The target is large ribosomal subunit protein bL21 from Mycoplasmopsis synoviae.

Target sequence: MFAIIETGGKQILVKEGDSIYVEKLEGQEKSEVKFDKVLAVNDVFGKPYVTGAVVHGTIEKQGKAKKIVVYRHNPKSTHKRKLGHRQPYTLVKITKIKGK

Starting antibody Fv, numbered sequentially along each chain: VH: EVQLLESGGGLVQPGGSLRLSCAASGFTIDDYDMSWVRQAPGKGLEWVSSIIGGADFTYYADSVKGRFTISRDNSKNTLYLQMNSLRAEDTAVYYCARIDHFTRDLDFTEPVWGQGTTVTVSS VL: QAVLTQPASLSASPGASASLTCTLRSGISVRDDLIYWYQQKPGSPPQYLLRYFSNLIKQQGSGVPSRFSGSKDASANAGILLISGLQSEDEADYYCMIGRNNAEVFGGGTKLTVL

Computed backbone of the complex, before any changes:
Amino acid sequence: MFAIIETGGKQILVKEGDSIYVEKLEGQEKSEVKFDKVLAVNDVFGKPYVTGAVVHGTIEKQGKAKKIVVYRHNPKSTHKRKLGHRQPYTLVKITKIKGK
Amino acid sequence: EVQLLESGGGLVQPGGSLRLSCAASGFTIDDYDMSWVRQAPGKGLEWVSSIIGGADFTYYADSVKGRFTISRDNSKNTLYLQMNSLRAEDTAVYYCARIDHFTRDLDFTEPVWGQGTTVTVSS
Amino acid sequence: QAVLTQPASLSASPGASASLTCTLRSGISVRDDLIYWYQQKPGSPPQYLLRYFSNLIKQQGSGVPSRFSGSKDASANAGILLISGLQSEDEADYYCMIGRNNAEVFGGGTKLTVL
């Protein structure tokens, strides 16, 4: 059984037992998480989400990505880009995919 | 143009050490999962180690765990494999590869392989 | 009990088709895996050919001829690399790969001979 989930602005192909990166989620290591923005489960596609579908996972690791220089342009602002920003991330092991 | 170029291979005695380097051009290595894959003479491909893009997570094959260390230097856009306590069984061509299988984003990034560097462990 | 099993060799005539199989171990369903394929010629590094999950989720490598295609045979629990219109330059070793348990898992490779 596989699913396509949407998290952090990305579409991610998942199956039970795999570990995936996502943008930072709340919770400690070994905490359970769920993804309810499910675009597809097997051959069932949502419009845009499959109603009642959920993907469960367990947080394996919480951490910070390497530092990134974040650059922002705003035509109505003189504020310059912020230097030295780490992107948060969560490594999640996919434990269960529930269809409708 | 995306390229990977390995170096640092050579002849070494059992128990010795080598550090392999992989210089990347055409992309930023910290943005992608990077791997070392080896091929013993006349044998198939064997995964050795991976480092996850943008993270400090590393993974190793059981055969090299505790002896090999994967790392990267983002200022040099270079991947490394520190190989310690080398054995005859480690004799192989070592490939650097960009294989983005930990990030299963449907915006698929094409795998890229380097040319390889040869490590020979012999008395 | 290898995770991925490929036949060691396969022969086919120029102009014919070759069907290269990559069979997953019992307990692992090919339906759920993204299958990568690589070509390796003697003395050269592997080169990416394609990856296949389904007809909707797949990728052809840049510059890889359309006569190379991926599929799956669910009854055999296998990924398939099909090479149609075989040319002498297609003589090479072919490896399948999947990502599993934070590792890359390769098949043993198939040596394709074009006679």
């Amino acid at each position: 059984m596989f699913a396509i989930i949407e998290t952090g602005g990305k579409q991610i192909l998942v199956k039970e037992g795999d570990s995936i990166y996502v943008e930072k989620l709340e919770g400690q290591e070994k905490s359970e998480v769920k993804f309810d923005k499910v675009l597809a489960v097997n051959d069932v596609f949502g419009k845009p989400y499959v109603t009642g579908a959920v993907v469960h996972g367990t947080i394996e690791k919480q951490g910070k990505a390497k530092k990134i220089v974040v650059y922002r342009h705003n035509p109505k602002s003189t504020h310059k880009r912020k230097l030295g920003h780490r992107q948060p991330y969560t490594l999640v092991k996919i434990t269960k995919i529930k269809g409708k | 143009e995306v390229q990977l170029l390995e170096s640092g291979g050579g002849l070494v005695q059992p128990g010795g050490s080598l550090r392999l380097s992989c210089a990347a051009s055409g992309f930023t290595i910290d943005d992608y999962d990077m791997s070392w894959v080896r091929q013993a003479p006349g044998k198939g491909l064997e995964w050795v180690s991976s480092i996850i893009g943008g993270a400090d997570f590393t993974y190793y094959a059981d055969s090299v765990k505790g002896r090999f260390t994967i790392s990267r230097d983002n200022s040099k856009n270079t991947l490394y494999l520190q190989m310690n306590s080398l054995r005859a069984e480690d004799t192989a061509v070592y490939y650097c590869a960009r294989i983005d299988h930990f990030t299963r984003d449907l915006d698929f990034t094409e795998p890229v392989w380097g040319q390889g560097t040869t490590v020979t462990v012999s008395s | 009990q290898a995770v991925l099993t490929q036949p060691a060799s396969l022969s086919a005539s120029p102009g014919a088709s070759a069907s290269l199989t990559c069979t997953l171990r019992s307990g692992i369903s090919v339906r759920d895996d993204l299958i990568y394929w690589y070509q390796q010629k003697p003395g050269s590094p592997p080169q990416y050919l394609l990856r296949y999950f389904s007809n909707l989720i797949k990728q052809q490598g840049s510059g890889v001829p359309s006569r190379f295609s991926g599929s799956k045979d669910a009854s055999a629990n296998a990924g398939i690399l099909l090479i149609s219109g075989l040319q002498s330059e297609d003589e090479a070793d072919y490896y399948c790969m999947i990502g599993r348990n934070n590792a890359e898992v390769f098949g043993g490779g198939t040596k394709l001979t074009v006679l």

All structures here are predicted, and every binding outcome is computed from them rather than measured.

Q: What happens when heavy-chain G54Y+I99L+D100I is combined with light-chain F53L?

A: The mutant is predicted to boost binding and becomes the incumbent. In CDR-H2, a glycine that only grazed the target gives way to a tyrosine resting on target Y89. Neither CDR-H3 position makes steady contact, while light-chain L53 in CDR-L2 keeps phenylalanine's partners, target F2 and L13. The pose shifts, bringing light-chain S54 and L56 against target D43. This mutant alone cannot divide the credit among its substitutions.

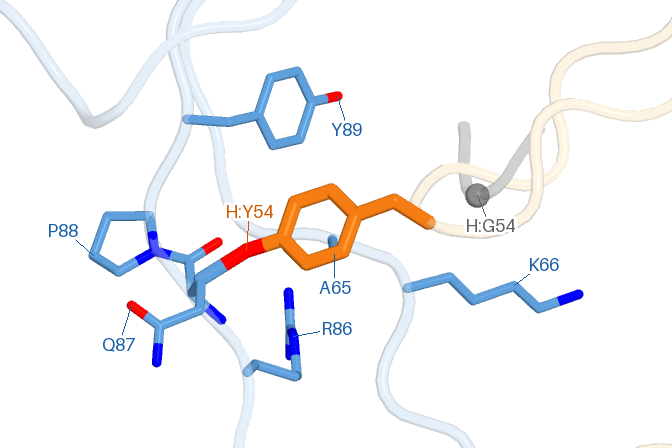
Heavy-chain G54Y near target K66, R86 and Y89, with the old side chain gray, the new one orange and target residues blue. Dashes in these pictures mark polar contacts in a single prediction; a bond that most other predictions lack is treated as absent in the text.

Q: What if light-chain L53F restores the original phenylalanine?

A: Predicted binding diminishes sharply. Leucine lay against target F2 and L13, whereas the mutant has no reliable pose to inspect. The reversal shows that leucine matters in this background, perhaps because the shifted pose leaves too little room for a rigid ring.

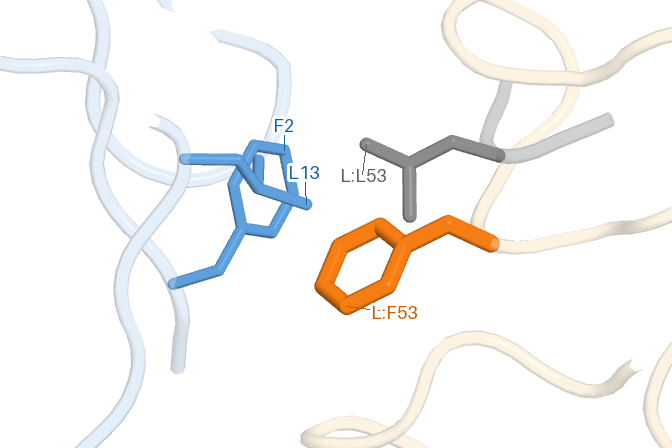
Light-chain L53F beside target F2 and L13.

Q: How does light-chain D33E, in CDR-L1, fare?

A: It boosts predicted binding and is carried forward. Aspartate already formed a salt bridge with target K15; glutamate keeps it and also lies against the lysine. Its extra methylene probably supplies the reach to add packing without giving up the charge pair.

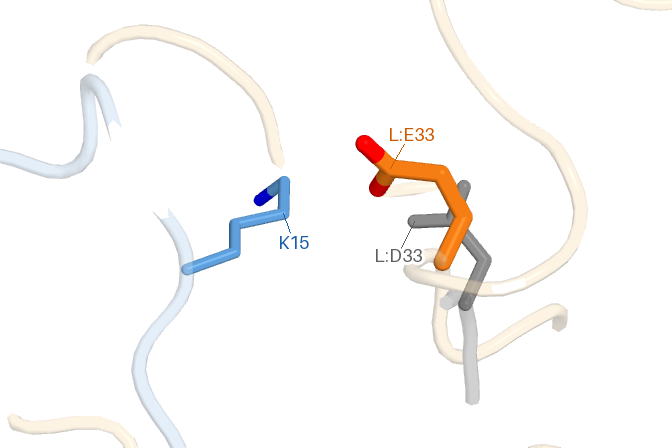
Light-chain D33E beside target K15.

Q: What comes of heavy-chain F57L+L106N together with light-chain D32W+L56V?

A: This set is predicted to diminish binding greatly. Heavy-chain residue 57 trades target K61 for Y89, and heavy-chain N106 hydrogen-bonds to target Q11 but gives up leucine's contacts with I4 and L13. Light-chain W32 reaches target F2 but loses the hydrogen bond to the M1 backbone, while light-chain V56 keeps the same partners. Any of the losses could contribute.

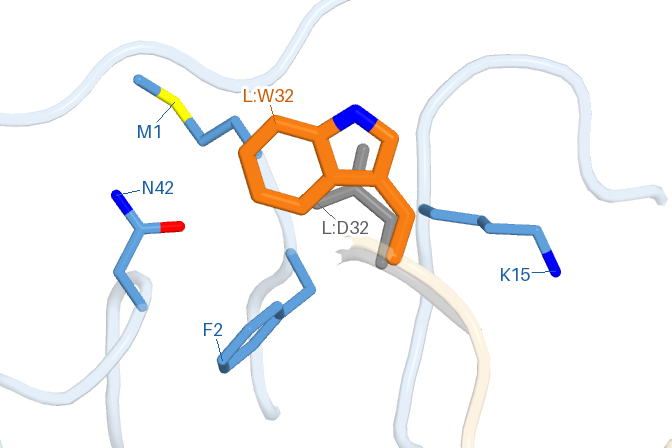
Light-chain D32W among target M1, F2, K15 and N42.

Q: Suppose the only substitution is light-chain D32S, in CDR-L1?

A: Modelled binding diminishes. Aspartate touched target M1 and hydrogen-bonded to its backbone; serine does neither and sits against target K15 instead. A small polar group is apparently no replacement for the carboxylate at the target's N-terminus.

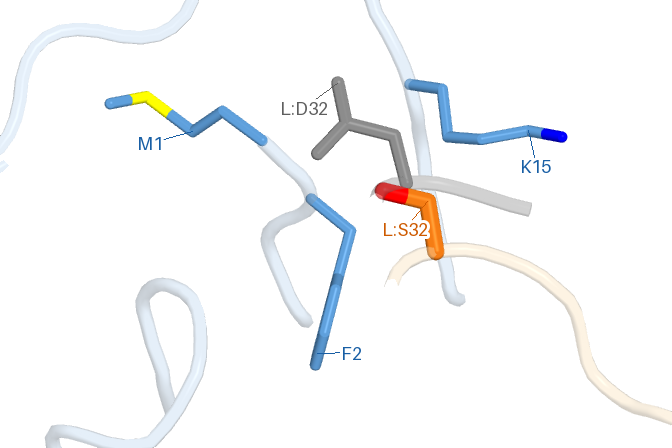
Light-chain D32S with target M1, F2 and K15.

Q: And an aromatic ring there, light-chain D32F?

A: It too is expected to diminish binding. Phenylalanine spreads over target M1, F2 and N42, but its side chain cannot make the bond to M1, and heavy-chain R104 loses its hydrogen bonds to target L13. Touching more surface does not seem to repay the lost polar contacts.

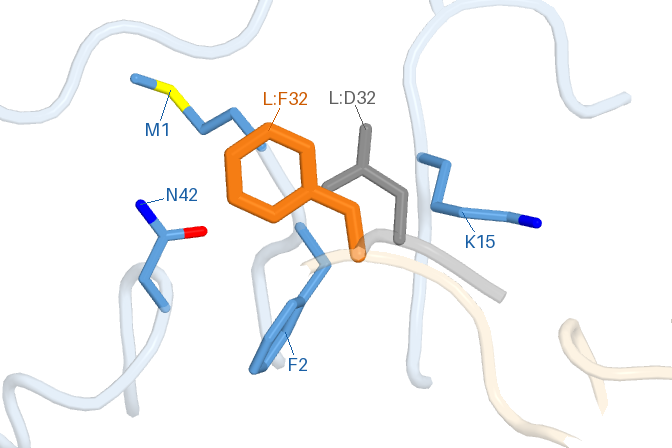
Light-chain D32F with target M1, F2, K15 and N42.

Q: What does heavy-chain R104Y do in CDR-H3?

A: Predicted binding is about unchanged, so the incumbent stays. Tyrosine keeps the packing and the backbone-to-backbone hydrogen bond with target L13. It loses the salt bridge to target D18, but also removes a positive charge from beside target K15, and these effects may offset each other.

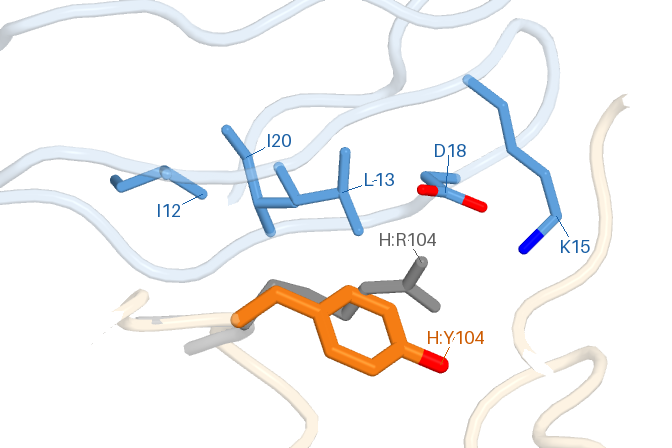
Heavy-chain R104Y near target L13, K15 and D18.

Q: What about its neighbour, with heavy-chain D105N?

A: This substitution is predicted to boost binding, and it joins the incumbent. The aspartate paired with target K10 in the starting design, but by now only brushes K10 and Q11. Asparagine, similar in size but neutral, brushes these and target I12. Such faint contacts do not explain the gain.

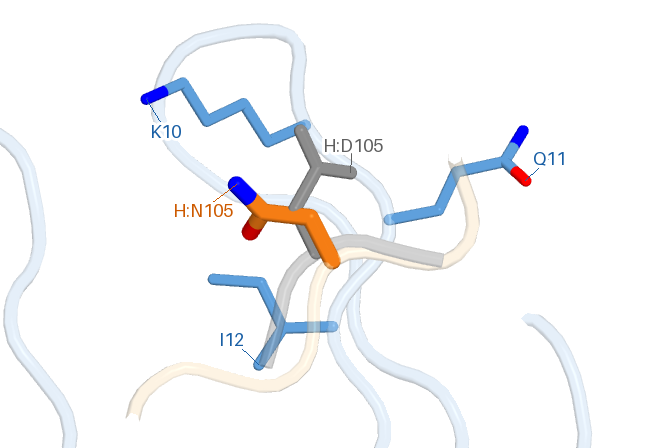
Heavy-chain D105N near target K10, Q11 and I12.

Q: How does heavy-chain D33F+G53S+N105Y do alongside light-chain L53F?

A: Computed binding diminishes steeply. The pose shifts, and heavy-chain Y105 meets target K10, I12 and the Y21 backbone, while heavy-chain residue 53 loses its backbone hydrogen bond to target R86. Heavy-chain residue 33 has no steady contact either way. Light-chain F53 still touches target F2 and L13; its earlier result makes it a suspect, though nothing is isolated here.

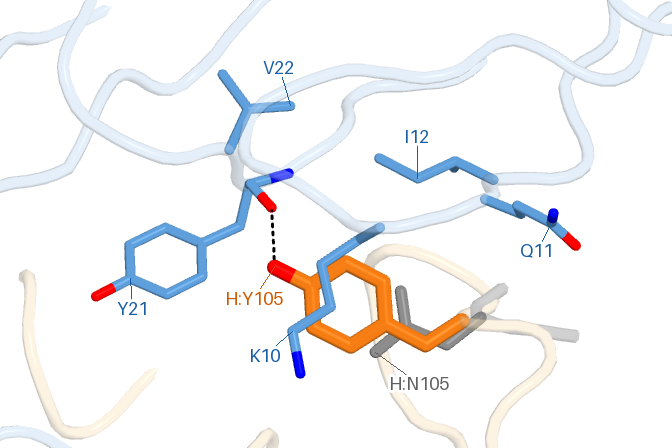
Heavy-chain N105Y with target K10, I12 and Y21.

Q: What follows from light-chain R100H, in CDR-L3?

A: The mutant is predicted to diminish binding. Neither residue touches the target steadily, so local contacts offer no explanation. Elsewhere CDR-H2 rearranges its contacts, with heavy-chain D56 losing a salt bridge to target K66, which suggests an indirect effect.

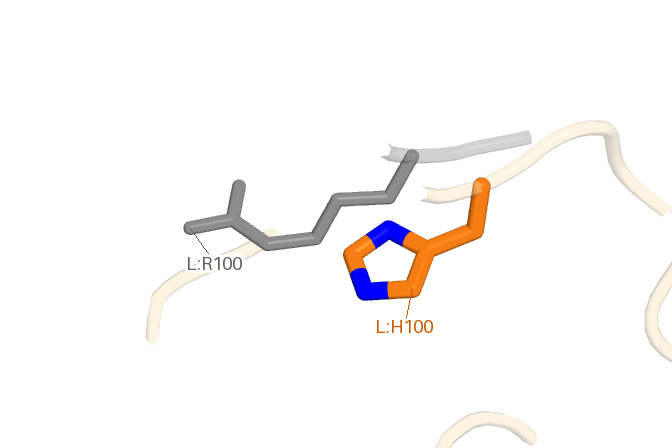
Light-chain R100H, with no target residue near enough to draw.

Q: Back in CDR-H3, what is the effect of heavy-chain L106T?

A: Expected binding holds about level, and leucine stays. Leucine lay on target I4 and L13 and paired its backbone with that of Q11. Threonine touches all three and still hydrogen-bonds to the Q11 backbone, so a smaller, more polar residue seems able to do the same job.

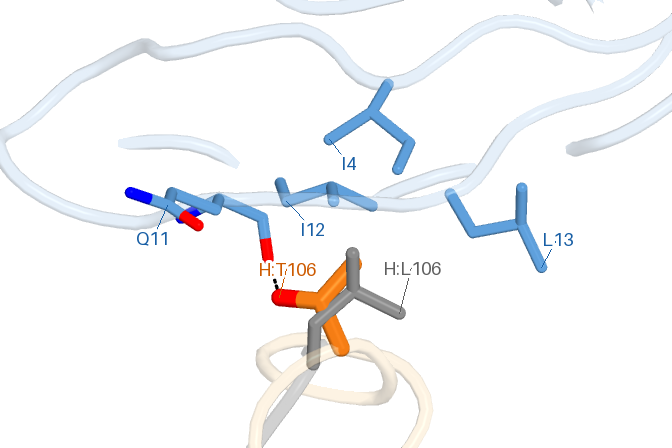
Heavy-chain L106T beside target I4, Q11 and L13.

Q: What if heavy-chain I52S+F57Y+F102N accompanies light-chain L53F?

A: Predicted binding is greatly diminished. In the incumbent, heavy-chain I52 and F57 both lean on target Y21, and heavy-chain F102 skims target S19. The mutant yields no trustworthy pose, so its contacts are unknown. Thinner hydrophobic cover on Y21 may matter, but light-chain L53F was already damaging alone.

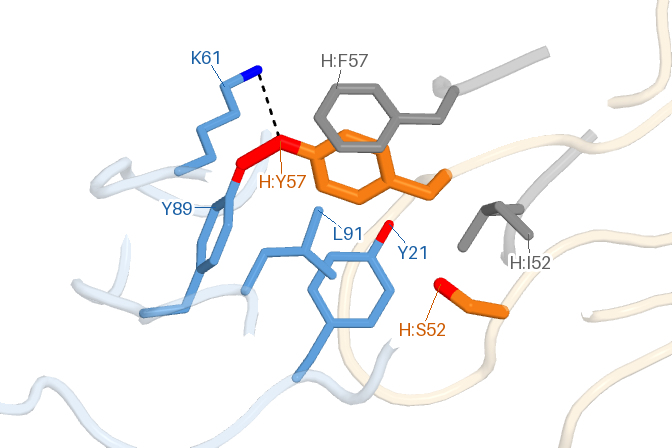
Heavy-chain I52S+F57Y with target Y21, K61, Y89 and L91.

Q: How about heavy-chain F102L by itself?

A: It makes little difference to modelled binding and is not kept. Phenylalanine at this CDR-H3 position only skims target S19, and leucine only skims S19 and Y21. The ring presumably has little contact to lose.

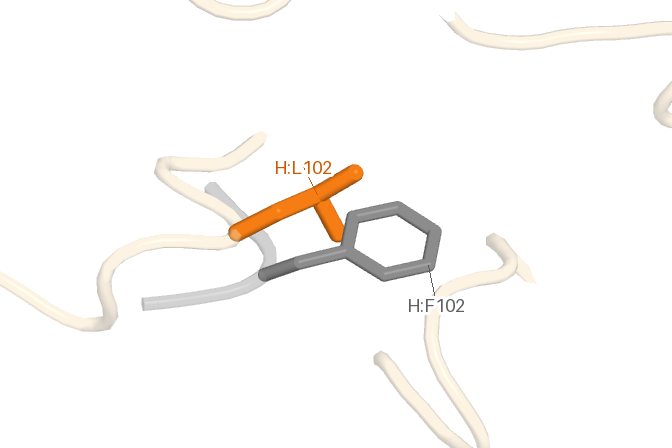
Heavy-chain F102L, with no target residue within drawing range.

Q: What results from heavy-chain T103I+L106S with light-chain L34Y+S54K?

A: Together they are predicted to diminish binding severely, and no dependable pose emerges. All the original residues made contacts: heavy-chain T103 with target I12 and the Y21 backbone, heavy-chain L106 with target I4, Q11 and L13, light-chain L34 with target L13, and light-chain S54 with target D43. Removing the hydrogen-bonding hydroxyls of T103 and S54, or crowding L13, could each be responsible.

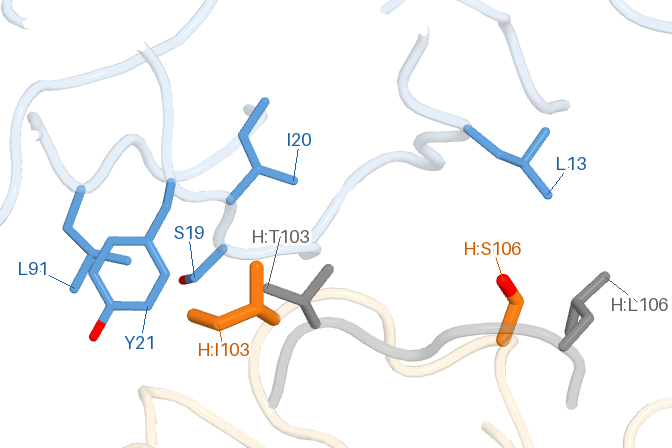
Heavy-chain T103I+L106S near target L13, S19 and Y21, with the old binder laid onto the new pose.

Q: Where does light-chain D32L lead?

A: It diminishes predicted binding. Leucine still rests on target M1 but lacks the hydrogen bond to its backbone. Serine, phenylalanine and tryptophan also lost that bond, making it the likeliest reason that aspartate is preferred.

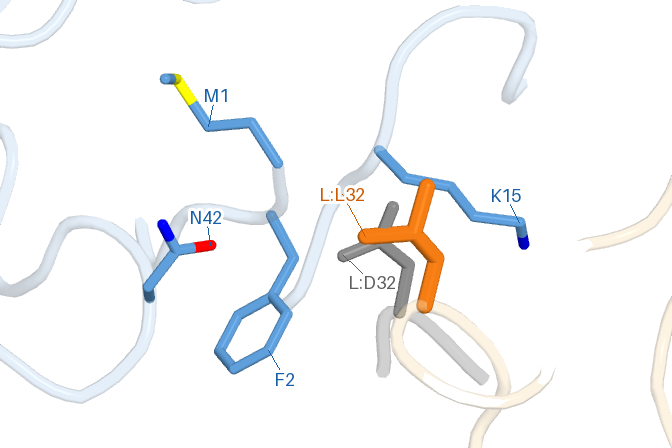
Light-chain D32L with target M1, F2, K15 and N42.

Q: What does heavy-chain T109V, in CDR-H3, bring?

A: Binding is predicted to diminish sharply. Neither residue has a steady target contact, yet the pose shifts, and packing is lost between heavy-chain Y54 and target Y21 and between light-chain E33 and target K15. Valine replaces a hydroxyl with a methyl, so that hydroxyl may help shape the loop, though the contacts cannot establish this.

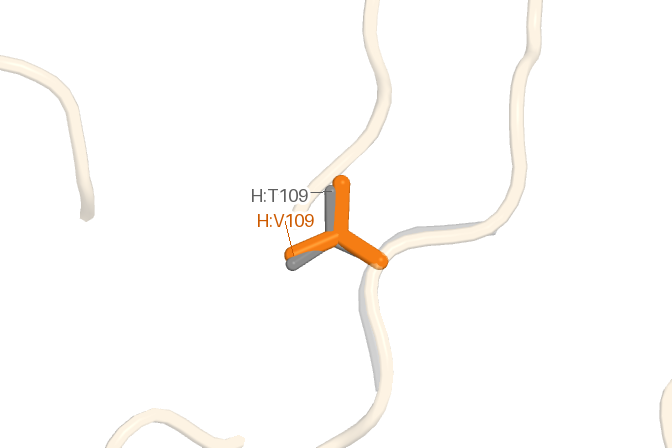
Heavy-chain T109V, with the old binder laid onto the new pose and no target residue close enough to draw.

Q: What happens when heavy-chain R104G removes a side chain altogether?

A: Computed binding stays much the same, and arginine is retained. Glycine gives up the contacts with target L13 and D18, escapes the like charge of K15, and merely grazes K10, Q11 and I12. New hydrogen bonds from heavy-chain Y54 to the backbone of target H85 and R86 may compensate. As with tyrosine, the salt bridge looks dispensable.

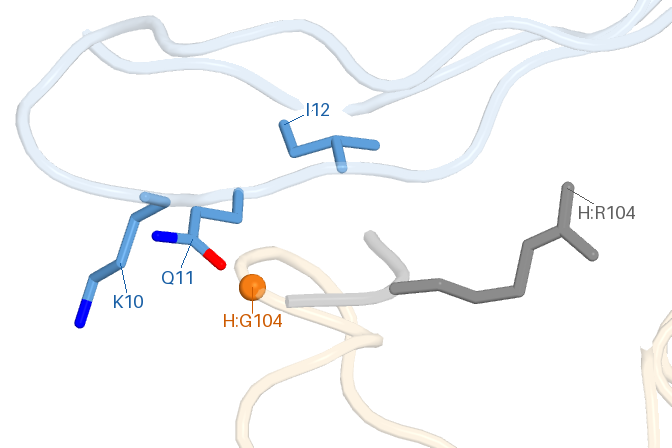
Heavy-chain R104G near target K10, Q11 and I12, with the old binder laid onto the new pose.

Q: How does heavy-chain L106S fare on its own?

A: Predicted binding is essentially unchanged, and the incumbent stands. Serine loses target L13 but still touches I4 and hydrogen-bonds to the Q11 backbone, as threonine did. This substitution alone is therefore unlikely to explain the collapse of the earlier combination containing it.

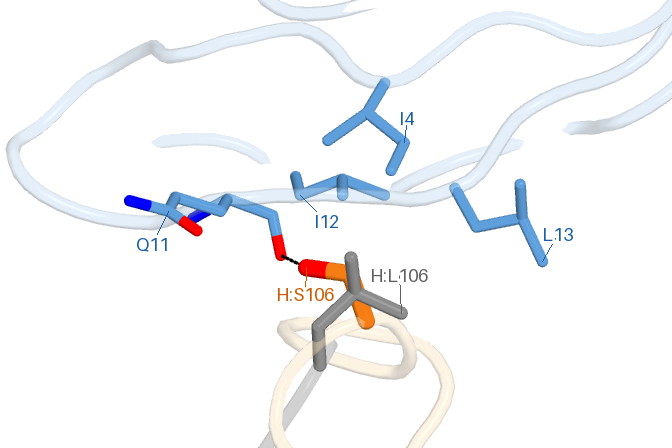
Heavy-chain L106S beside target I4, Q11 and L13.

The best design overall carries heavy-chain G54Y+I99L+D100I+D105N and light-chain D33E+F53L. Together these are predicted to boost binding greatly over the start, with moderate confidence in the modelled interface.

Final sequence: VH: EVQLLESGGGLVQPGGSLRLSCAASGFTIDDYDMSWVRQAPGKGLEWVSSIIGYADFTYYADSVKGRFTISRDNSKNTLYLQMNSLRAEDTAVYYCARLIHFTRNLDFTEPVWGQGTTVTVSS VL: QAVLTQPASLSASPGASASLTCTLRSGISVRDELIYWYQQKPGSPPQYLLRYLSNLIKQQGSGVPSRFSGSKDASANAGILLISGLQSEDEADYYCMIGRNNAEVFGGGTKLTVL

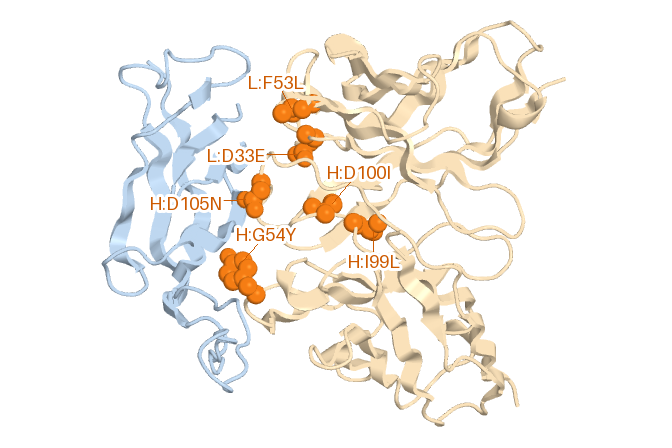
The whole final complex, with the target pale blue, the binder pale orange and side chains that differ from the start as orange spheres.

What, then, does this target want? On the light chain, the predictions favor aspartate at 32 for the backbone of target M1, glutamate at 33 for target K15, and leucine at 53 for the hydrophobic patch of target F2 and L13. Light-chain S54 adds a hydrogen bond to target D43, and light-chain L56 and I57 cover target F45, though none of these is tested alone.

On the heavy chain, the favored design sets hydrophobic and aromatic I52, Y54 and F57 around target Y21 and Y89, with acidic D30 and D56 facing target K66. CDR-H3 hydrogen-bonds to the target backbone at Q11, L13 and Y21. Within that loop, the predictions prefer asparagine to aspartate at 105 and tolerate the single substitutions tried at 102, 104 and 106.

They argue against restoring phenylalanine at light-chain 53, trading the light-chain D32 hydrogen bond for bulk, and assuming that residues without steady target contact, such as heavy-chain T109 and light-chain R100, are free to change.